The binding site on NPC intracellular cholesterol transporter 2 posed the problem of covering a largely nonpolar surface of strands and loops. Its aliphatic, aromatic and proline residues offered few polar partners beyond a lysine, a tyrosine hydroxyl and the backbone. All structures and binding effects described here were computed, and none was measured.

Target sequence: MLVRTAFIIAFVASAALAESVKYHDCGSTKGEIVYVDVSPCPKLPCDLIKGGNTSIAVKFTSKEVVNNATAVVHGILAGVPVPFPLNNPDGCKDSGLVCPLKASTTYSYTAVLPVKSVYPQLKLVVKWELKDEKKDSIFCFEVPVQIVKK

Starting minibinder, 91 residues: LPLVRYIFEKFLGPAGRRAVERFLEENREDVLAASDEEIAFIMTFFFLYLFEIRAMQGGFSEEDKREFKRIFGTEESRRELVRFVKEFYAQ

Here is the predicted structure of the unmutated complex.
Amino acid sequence: MLVRTAFIIAFVASAALAESVKYHDCGSTKGEIVYVDVSPCPKLPCDLIKGGNTSIAVKFTSKEVVNNATAVVHGILAGVPVPFPLNNPDGCKDSGLVCPLKASTTYSYTAVLPVKSVYPQLKLVVKWELKDEKKDSIFCFEVPVQIVKK
Amino acid sequence: LPLVRYIFEKFLGPAGRRAVERFLEENREDVLAASDEEIAFIMTFFFLYLFEIRAMQGGFSEEDKREFKRIFGTEESRRELVRFVKEFYAQ
Repeated sequence: MLVRTAFIIAFVASAALAESVKYHDCGSTKGEIVYVDVSPCPKLPCDLIKGGNTSIAVKFTSKEVVNNATAVVHGILAGVPVPFPLNNPDGCKDSGLVCPLKASTTYSYTAVLPVKSVYPQLKLVVKWELKDEKKDSIFCFEVPVQIVKK
Repeated sequence: LPLVRYIFEKFLGPAGRRAVERFLEENREDVLAASDEEIAFIMTFFFLYLFEIRAMQGGFSEEDKREFKRIFGTEESRRELVRFVKEFYAQ
């Protein structure tokens, strides 16, 4: 009895739908977002579970040559953008990207957002920018999230 | 710490100050292990949260709410919050 064929088709379909999220493009002037994956996030607002990690993956096309890329993240609460520190703000290292990026070329950016237990349980908007060496946004997206207890 | 003092005096009051100090006492190890940027992030969110609760009880104009939010849009507020936390733990 071959279990192989039935489960492969089902898993591929489920995984793709569960990780793609609806986002707001906040000014991707030097690139174009293809999709944003937030994991885990079965529904919006995405639950950011305290003491855990949230994975970010962005498929995008770069419009220009990019020699250096920097990730800049803000948490927006009550309309106030608050800088969110990343463990790895270097978009050219341990990010799925190798710089320089070529123009008119599609890439996949990956990052991990750790959610510390000391963070207050709040609803906010995560604004994520990847900036080139000229400080222009290769991509910019916003996703509603909420920090929750495990 | 003129900005942090102003926040407590105008917006958060003695009850807000007690809530902040209790949070810092209860989370001493985690906050002490945090970077200055993480401290600024945590404290900014906590102050915004406390004010949201107080504003729901009334007594603040829309101009007061805008002023409170403007304060936390500044680098000065983040630097003062970090200093406030470090001074709190030094005592």

The binder met the site mainly through helix 3, from Glu37 to Tyr49, with further contacts from helices 2, 4 and 5. Each trial was built on the running best, initially the starting design, and compared with it.

In trial 1, R78M was predicted to be tolerated, with no clear gain. Arg78, in binder helix 5, lay against target Pro83, and methionine did the same. The contact apparently needed no positive charge, since a flexible neutral chain served about as well. The starting design remained the running best.

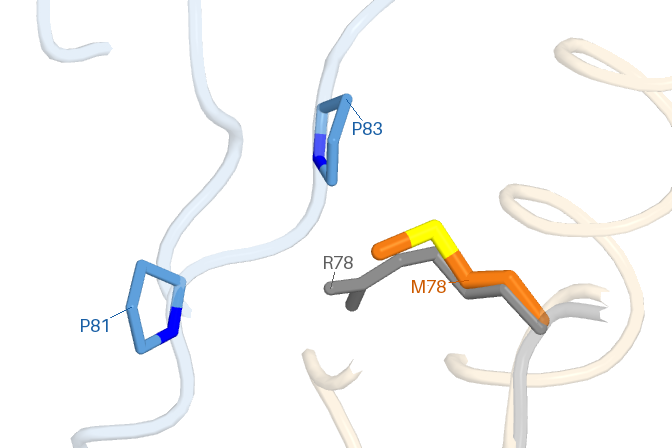
R78M is shown beside target Pro81 and Pro83, with the old side chain in gray, the new one in orange and target residues in blue. Dashes in these pictures mark polar contacts in a single prediction; the text follows the consensus of the predictions, so the two can differ.

Trial 2 combined F41L and T44R and came out behind in the prediction. In helix 3, Leu41 kept the phenylalanine's contacts with target Phe84, Pro85 and Tyr119, and Arg44 still met target Val82. Elsewhere, binder Lys69 stopped packing against target Ala78, and binder Arg78 left target Pro83. A long, charged side chain may have suited the valine poorly, but this trial alone could not separate the substitutions.

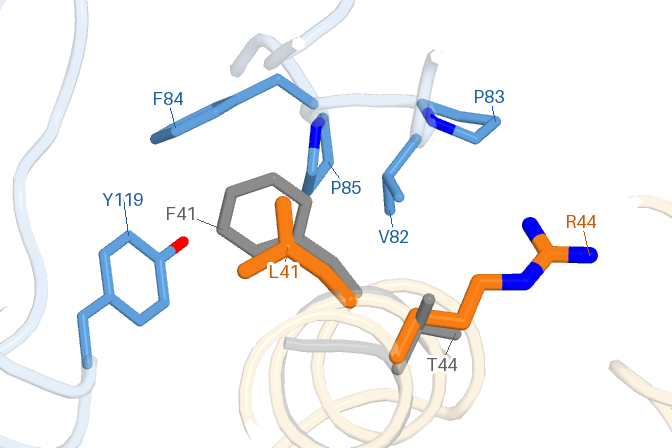
F41L and T44R are shown with target Val82, Pro83, Phe84, Pro85 and Tyr119.

L48I and F72I, paired in trial 3, were strongly favored by the calculation. Ile48 in helix 3 retained the leucine's contacts with target Leu77 and Val80. In helix 4, Phe72 had only grazed Val80, whereas Ile72 packed against it. Compact, beta-branched side chains plausibly fitted this aliphatic patch more closely, although neither substitution was tested alone. Both were carried forward in the new running best.

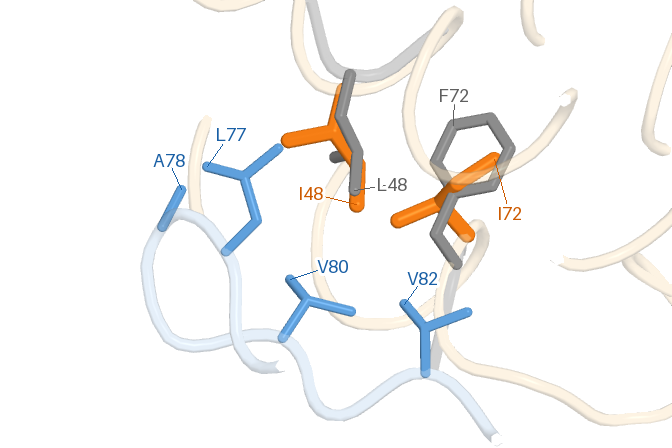
L48I and F72I are shown with target Leu77, Ala78, Val80 and Val82.

In trial 4, F41D was predicted to diminish binding greatly. The binder's phenylalanine had rested against target Phe84, Pro85 and Tyr119. With aspartate, the binder adopted a different pose, in which residue 41 met target Leu122 instead. The cost of stripping water from a carboxylate among nonpolar rings probably made the original arrangement unfavorable.

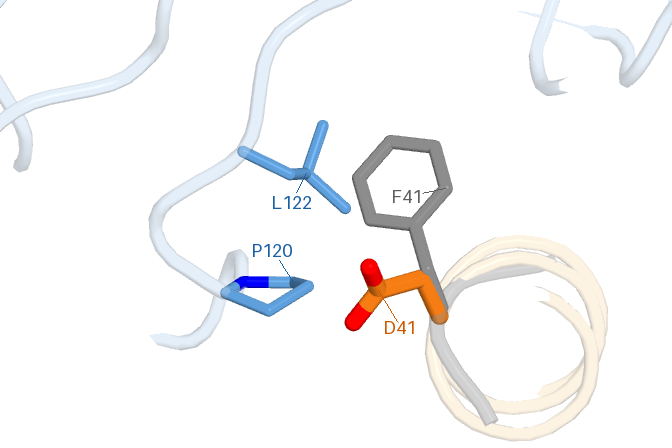
F41D is shown near target Pro120 and Leu122, with the old binder laid onto the new pose.

Trial 5, E37L, came out level in the prediction and was not retained. Glutamate and leucine at this helix 3 position both touched target Pro85. Neither the charge nor the added hydrophobicity seemed to matter much, as might be expected at the edge of an interface.

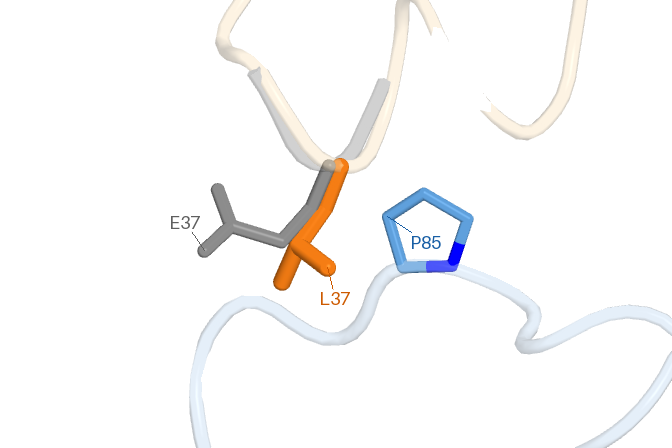
E37L is shown next to target Pro85.

The calculation was indifferent to I42L in trial 6. Like the isoleucine it replaced in helix 3, leucine sat against target Val118 and Tyr119. This loop surface appeared to accept either branching pattern in an aliphatic side chain of that size, and the running best kept Ile42.

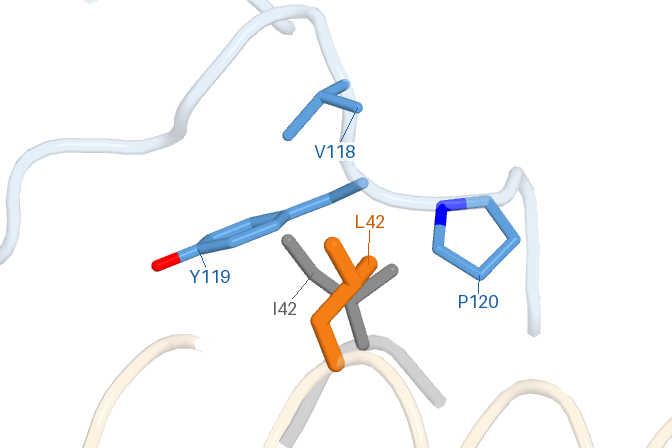
I42L is shown with target Val118, Tyr119 and Pro120.

Trial 7 introduced E52W, which was disfavored by the calculation. In the running best, Glu52 of helix 3 leaned on target Ala78, but tryptophan made no consistent contact with the target. The rigid indole may have been too bulky to settle against this loop, so its extra nonpolar surface went unused.

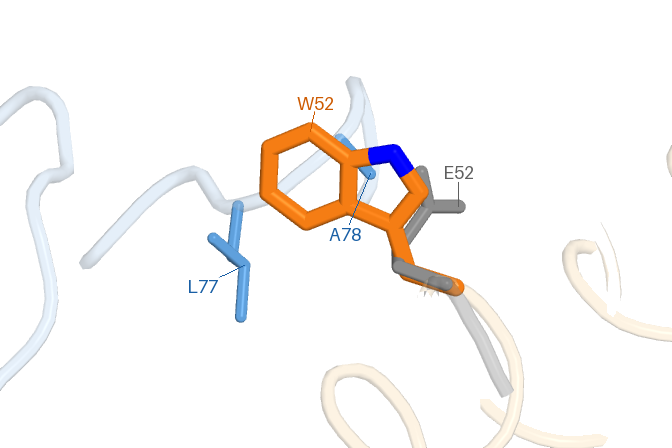
E52W is shown with target Leu77 and Ala78.

In trial 8, E38F together with R78P was predicted to be highly damaging. Glu38 in helix 3 had packed against target Pro85 and formed a salt bridge with target Lys116. Phenylalanine contacted Lys116, Val118 and Tyr119 on the target but could not pair with the charge. Binder Pro78 no longer held the contact with target Pro83 and, lacking a backbone amide hydrogen, may have disturbed helix 5. Either substitution could have contributed.

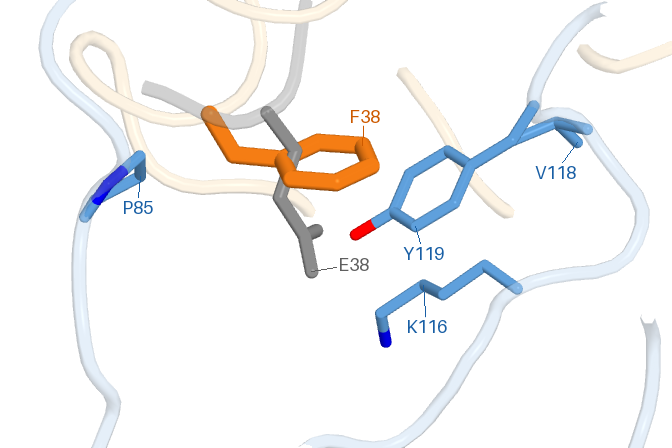
E38F is shown with target Pro85, Lys116, Val118 and Tyr119.

R78Y came out behind in the prediction for trial 9. Tyrosine lay against target Pro83 just as arginine had, so the contacts did not explain the result. Given the tolerance for methionine on the starting design, this helix 5 position may have accommodated a flexible chain more readily than a rigid ring.

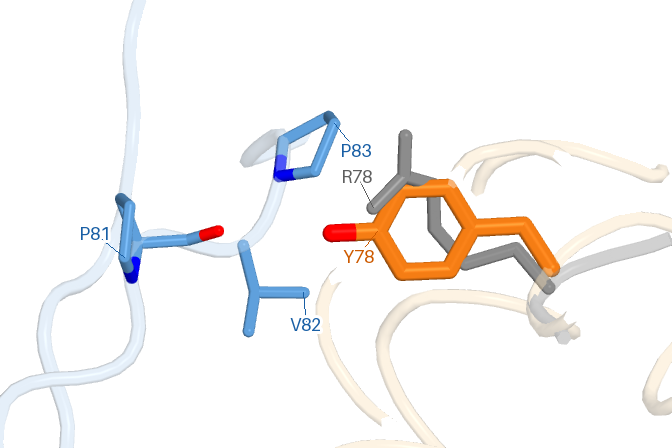
R78Y is shown with target Pro81, Val82 and Pro83.

Trial 10 paired F41D with Y49E and was strongly disfavored by the calculation. Binder residue 41 traded target Phe84, Pro85 and Tyr119 for Val82 and Pro83, while Glu49 kept the tyrosine's contact with target Leu122. Binder Phe46 reached target Pro120, but binder Phe23 and Glu38 lost target Val118 and Pro85, respectively. Both new carboxylates on helix 3 faced nonpolar residues, a likely mismatch. Because F41D alone had incurred a large predicted penalty, the effect of Y49E remained unresolved.

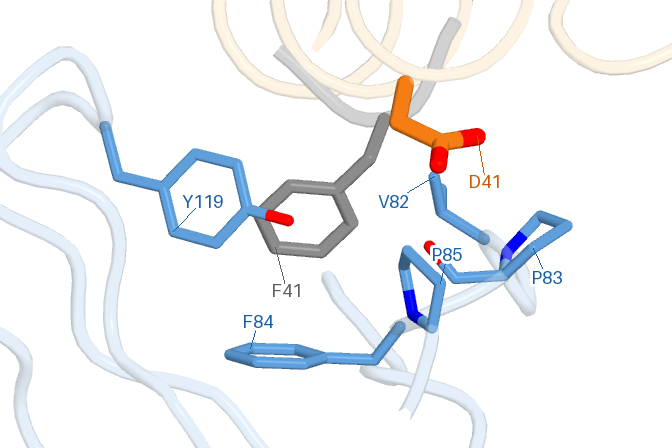
F41D is shown with target Val82, Pro83, Phe84, Pro85 and Tyr119.

The charge reversal E38R, in trial 11, was predicted to diminish binding sharply. Arginine preserved the packing against target Pro85 and Lys116 and added hydrogen bonds to target Asn87 and Tyr119, but the salt bridge disappeared. Those bonds apparently could not offset replacing an attractive charge pair with neighboring positive charges. As a single substitution, this pointed to the value of the binder's carboxylate more directly than trial 8 had.

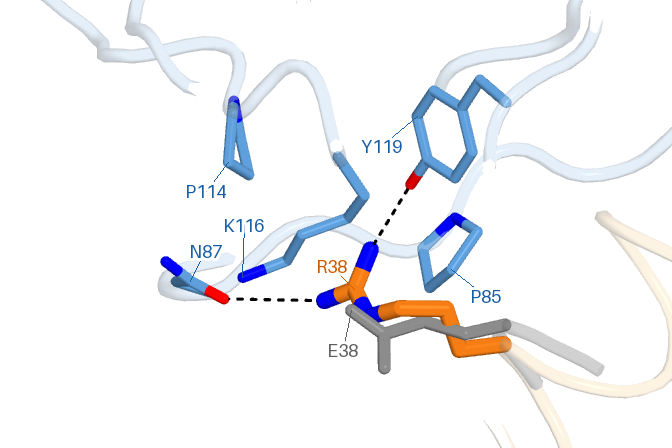
E38R is shown with target Pro85, Asn87, Lys116 and Tyr119.

With I48Y and R78L, trial 12 came out far behind in the prediction. Binder Tyr48 touched target Leu77 and Ala78, giving up the isoleucine's contact with Val80, while binder Leu78 stayed on target Pro83. Target Ala78 also lost its packing with binder Glu52 and its backbone hydrogen bond with binder Lys69. The larger ring may have crowded these neighbors away from the loop, though a contribution from R78L could not be excluded.

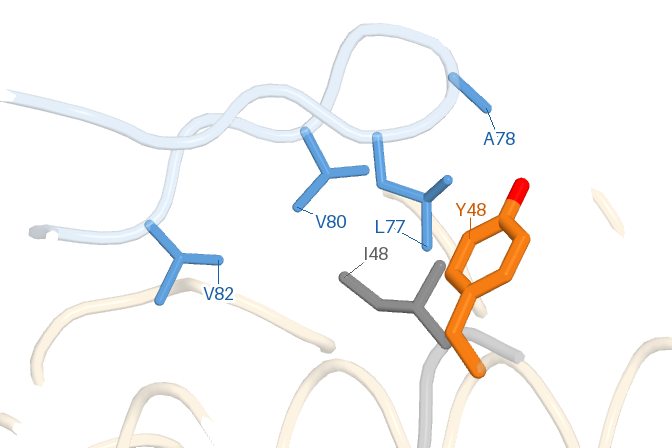
I48Y is shown with target Leu77, Ala78, Val80 and Val82.

In trial 13, F23E was predicted to be tolerated, leaving the running best unchanged. Phe23 in helix 2 had touched target Val118, whereas glutamate found no stable partner on the target. That contact seemed dispensable, perhaps because binder Asn27, Asp30 and Ile42 also bordered the same valine.

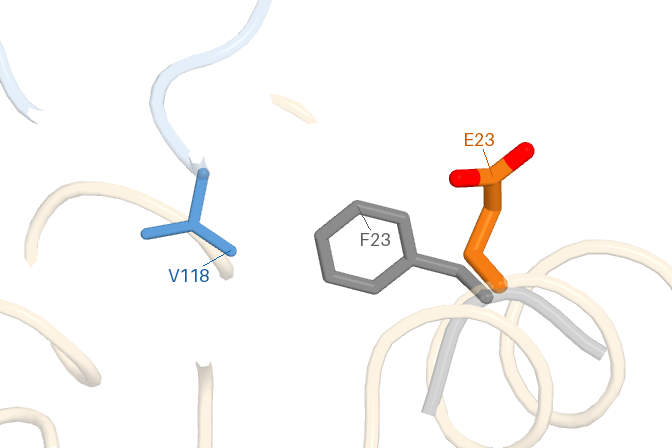
F23E is shown near target Val118.

The calculation strongly disfavored F23I combined with K69F in trial 14. Binder Ile23 lost the contact with target Val118. In helix 4, Phe69 still covered target Ala78 and Val80 but could not donate the lysine's hydrogen bond to the Ala78 backbone. Binder Phe41 gained target Val82, and binder Phe45 and Phe46 gained target Pro120, while binder Asp30 and Glu52 parted from Val118 and Ala78, respectively. Since position 23 had tolerated losing its contact, the missing hydrogen bond was the likelier cause, although K69F was not isolated.

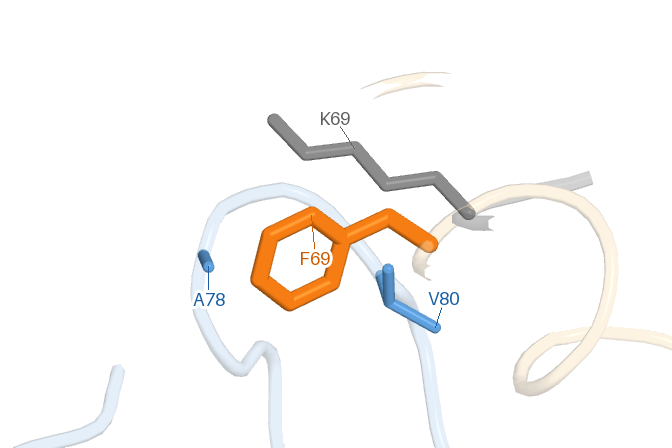
K69F is shown with target Ala78 and Val80.

Trial 15 tested F41L alone, and it was predicted to boost binding. Leucine contacted the same target residues as phenylalanine, namely Phe84, Pro85 and Tyr119, so the gain was not evident from its partners. A smaller, more adaptable hydrophobic side chain may have nested better among the rings. The result also cast suspicion on T44R in trial 2, although that variant lacked Ile48 and Ile72. F41L was carried into the running best.

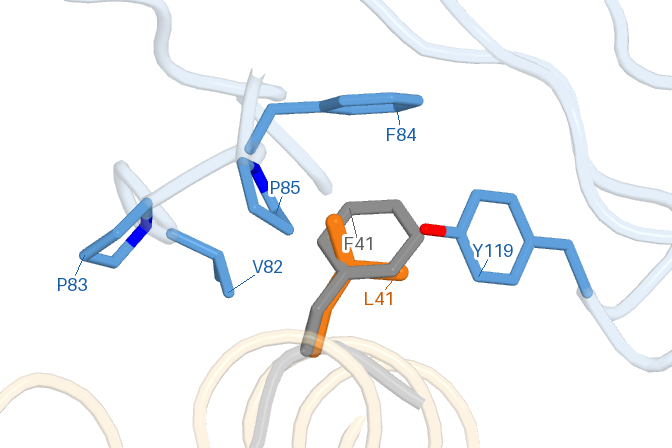
F41L is shown with target Val82, Pro83, Phe84, Pro85 and Tyr119.

In trial 16, E38Y with I48Y was predicted to be severely damaging. Binder Glu38 had contacted target Pro85 and Tyr119 and paired with Lys116, while binder Ile48 had covered target Leu77 and Val80. The variant could not be placed reliably on the target, so its contacts were unknown. Loss of the charge pair and added bulk at position 48 were both plausible causes, in keeping with earlier trials.

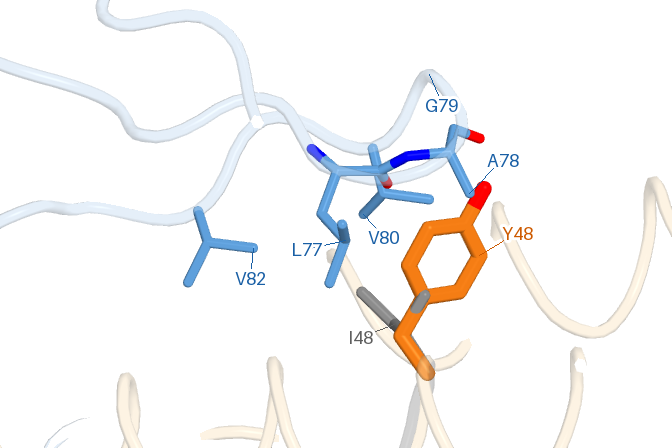
I48Y is shown near target Leu77, Ala78, Gly79, Val80 and Val82, with the variant laid onto the earlier design's pose.

The best design overall was that of trial 15, carrying F41L, L48I and F72I. It came out far ahead of the starting design in the prediction, and its interface was modelled with confidence.

Final sequence: LPLVRYIFEKFLGPAGRRAVERFLEENREDVLAASDEEIALIMTFFFIYLFEIRAMQGGFSEEDKREFKRIIGTEESRRELVRFVKEFYAQ

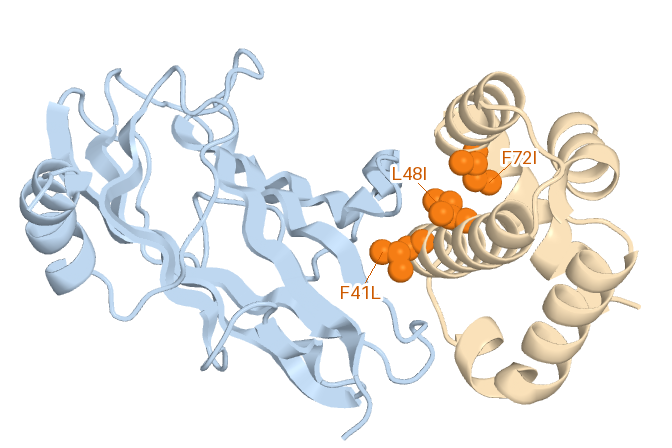
The whole final complex is shown with the target in pale blue, the binder in pale orange and the side chains that differ from the start as orange spheres.

Taken together, the predictions favored a hydrophobic face on binder helix 3, supported by helix 4. Branched aliphatic side chains were preferred at the substituted positions: leucine at 41 against target Phe84, Pro85 and Tyr119, and isoleucines at 48 and 72, tested as a pair, around target Val80. Binder Phe45 lay centrally, spanning target residues that included Leu77, Val82, Leu122 and Leu124, but was never varied. Flanking this face, the calculation favored binder Glu38 opposite target Lys116 and, less certainly, binder Lys69 as a hydrogen bond donor to the target Ala78 backbone.

Binder positions 23, 37 and 42 tolerated the single substitutions tried, and position 78 accepted methionine. The predictions argued against a carboxylate at 41, a positive charge at 38, tryptophan at 52 and tyrosine at 78. On the weaker evidence of paired substitutions, they also disfavored arginine at 44 and aromatic rings at 38, 48 and 69, despite the largely nonpolar character of the site.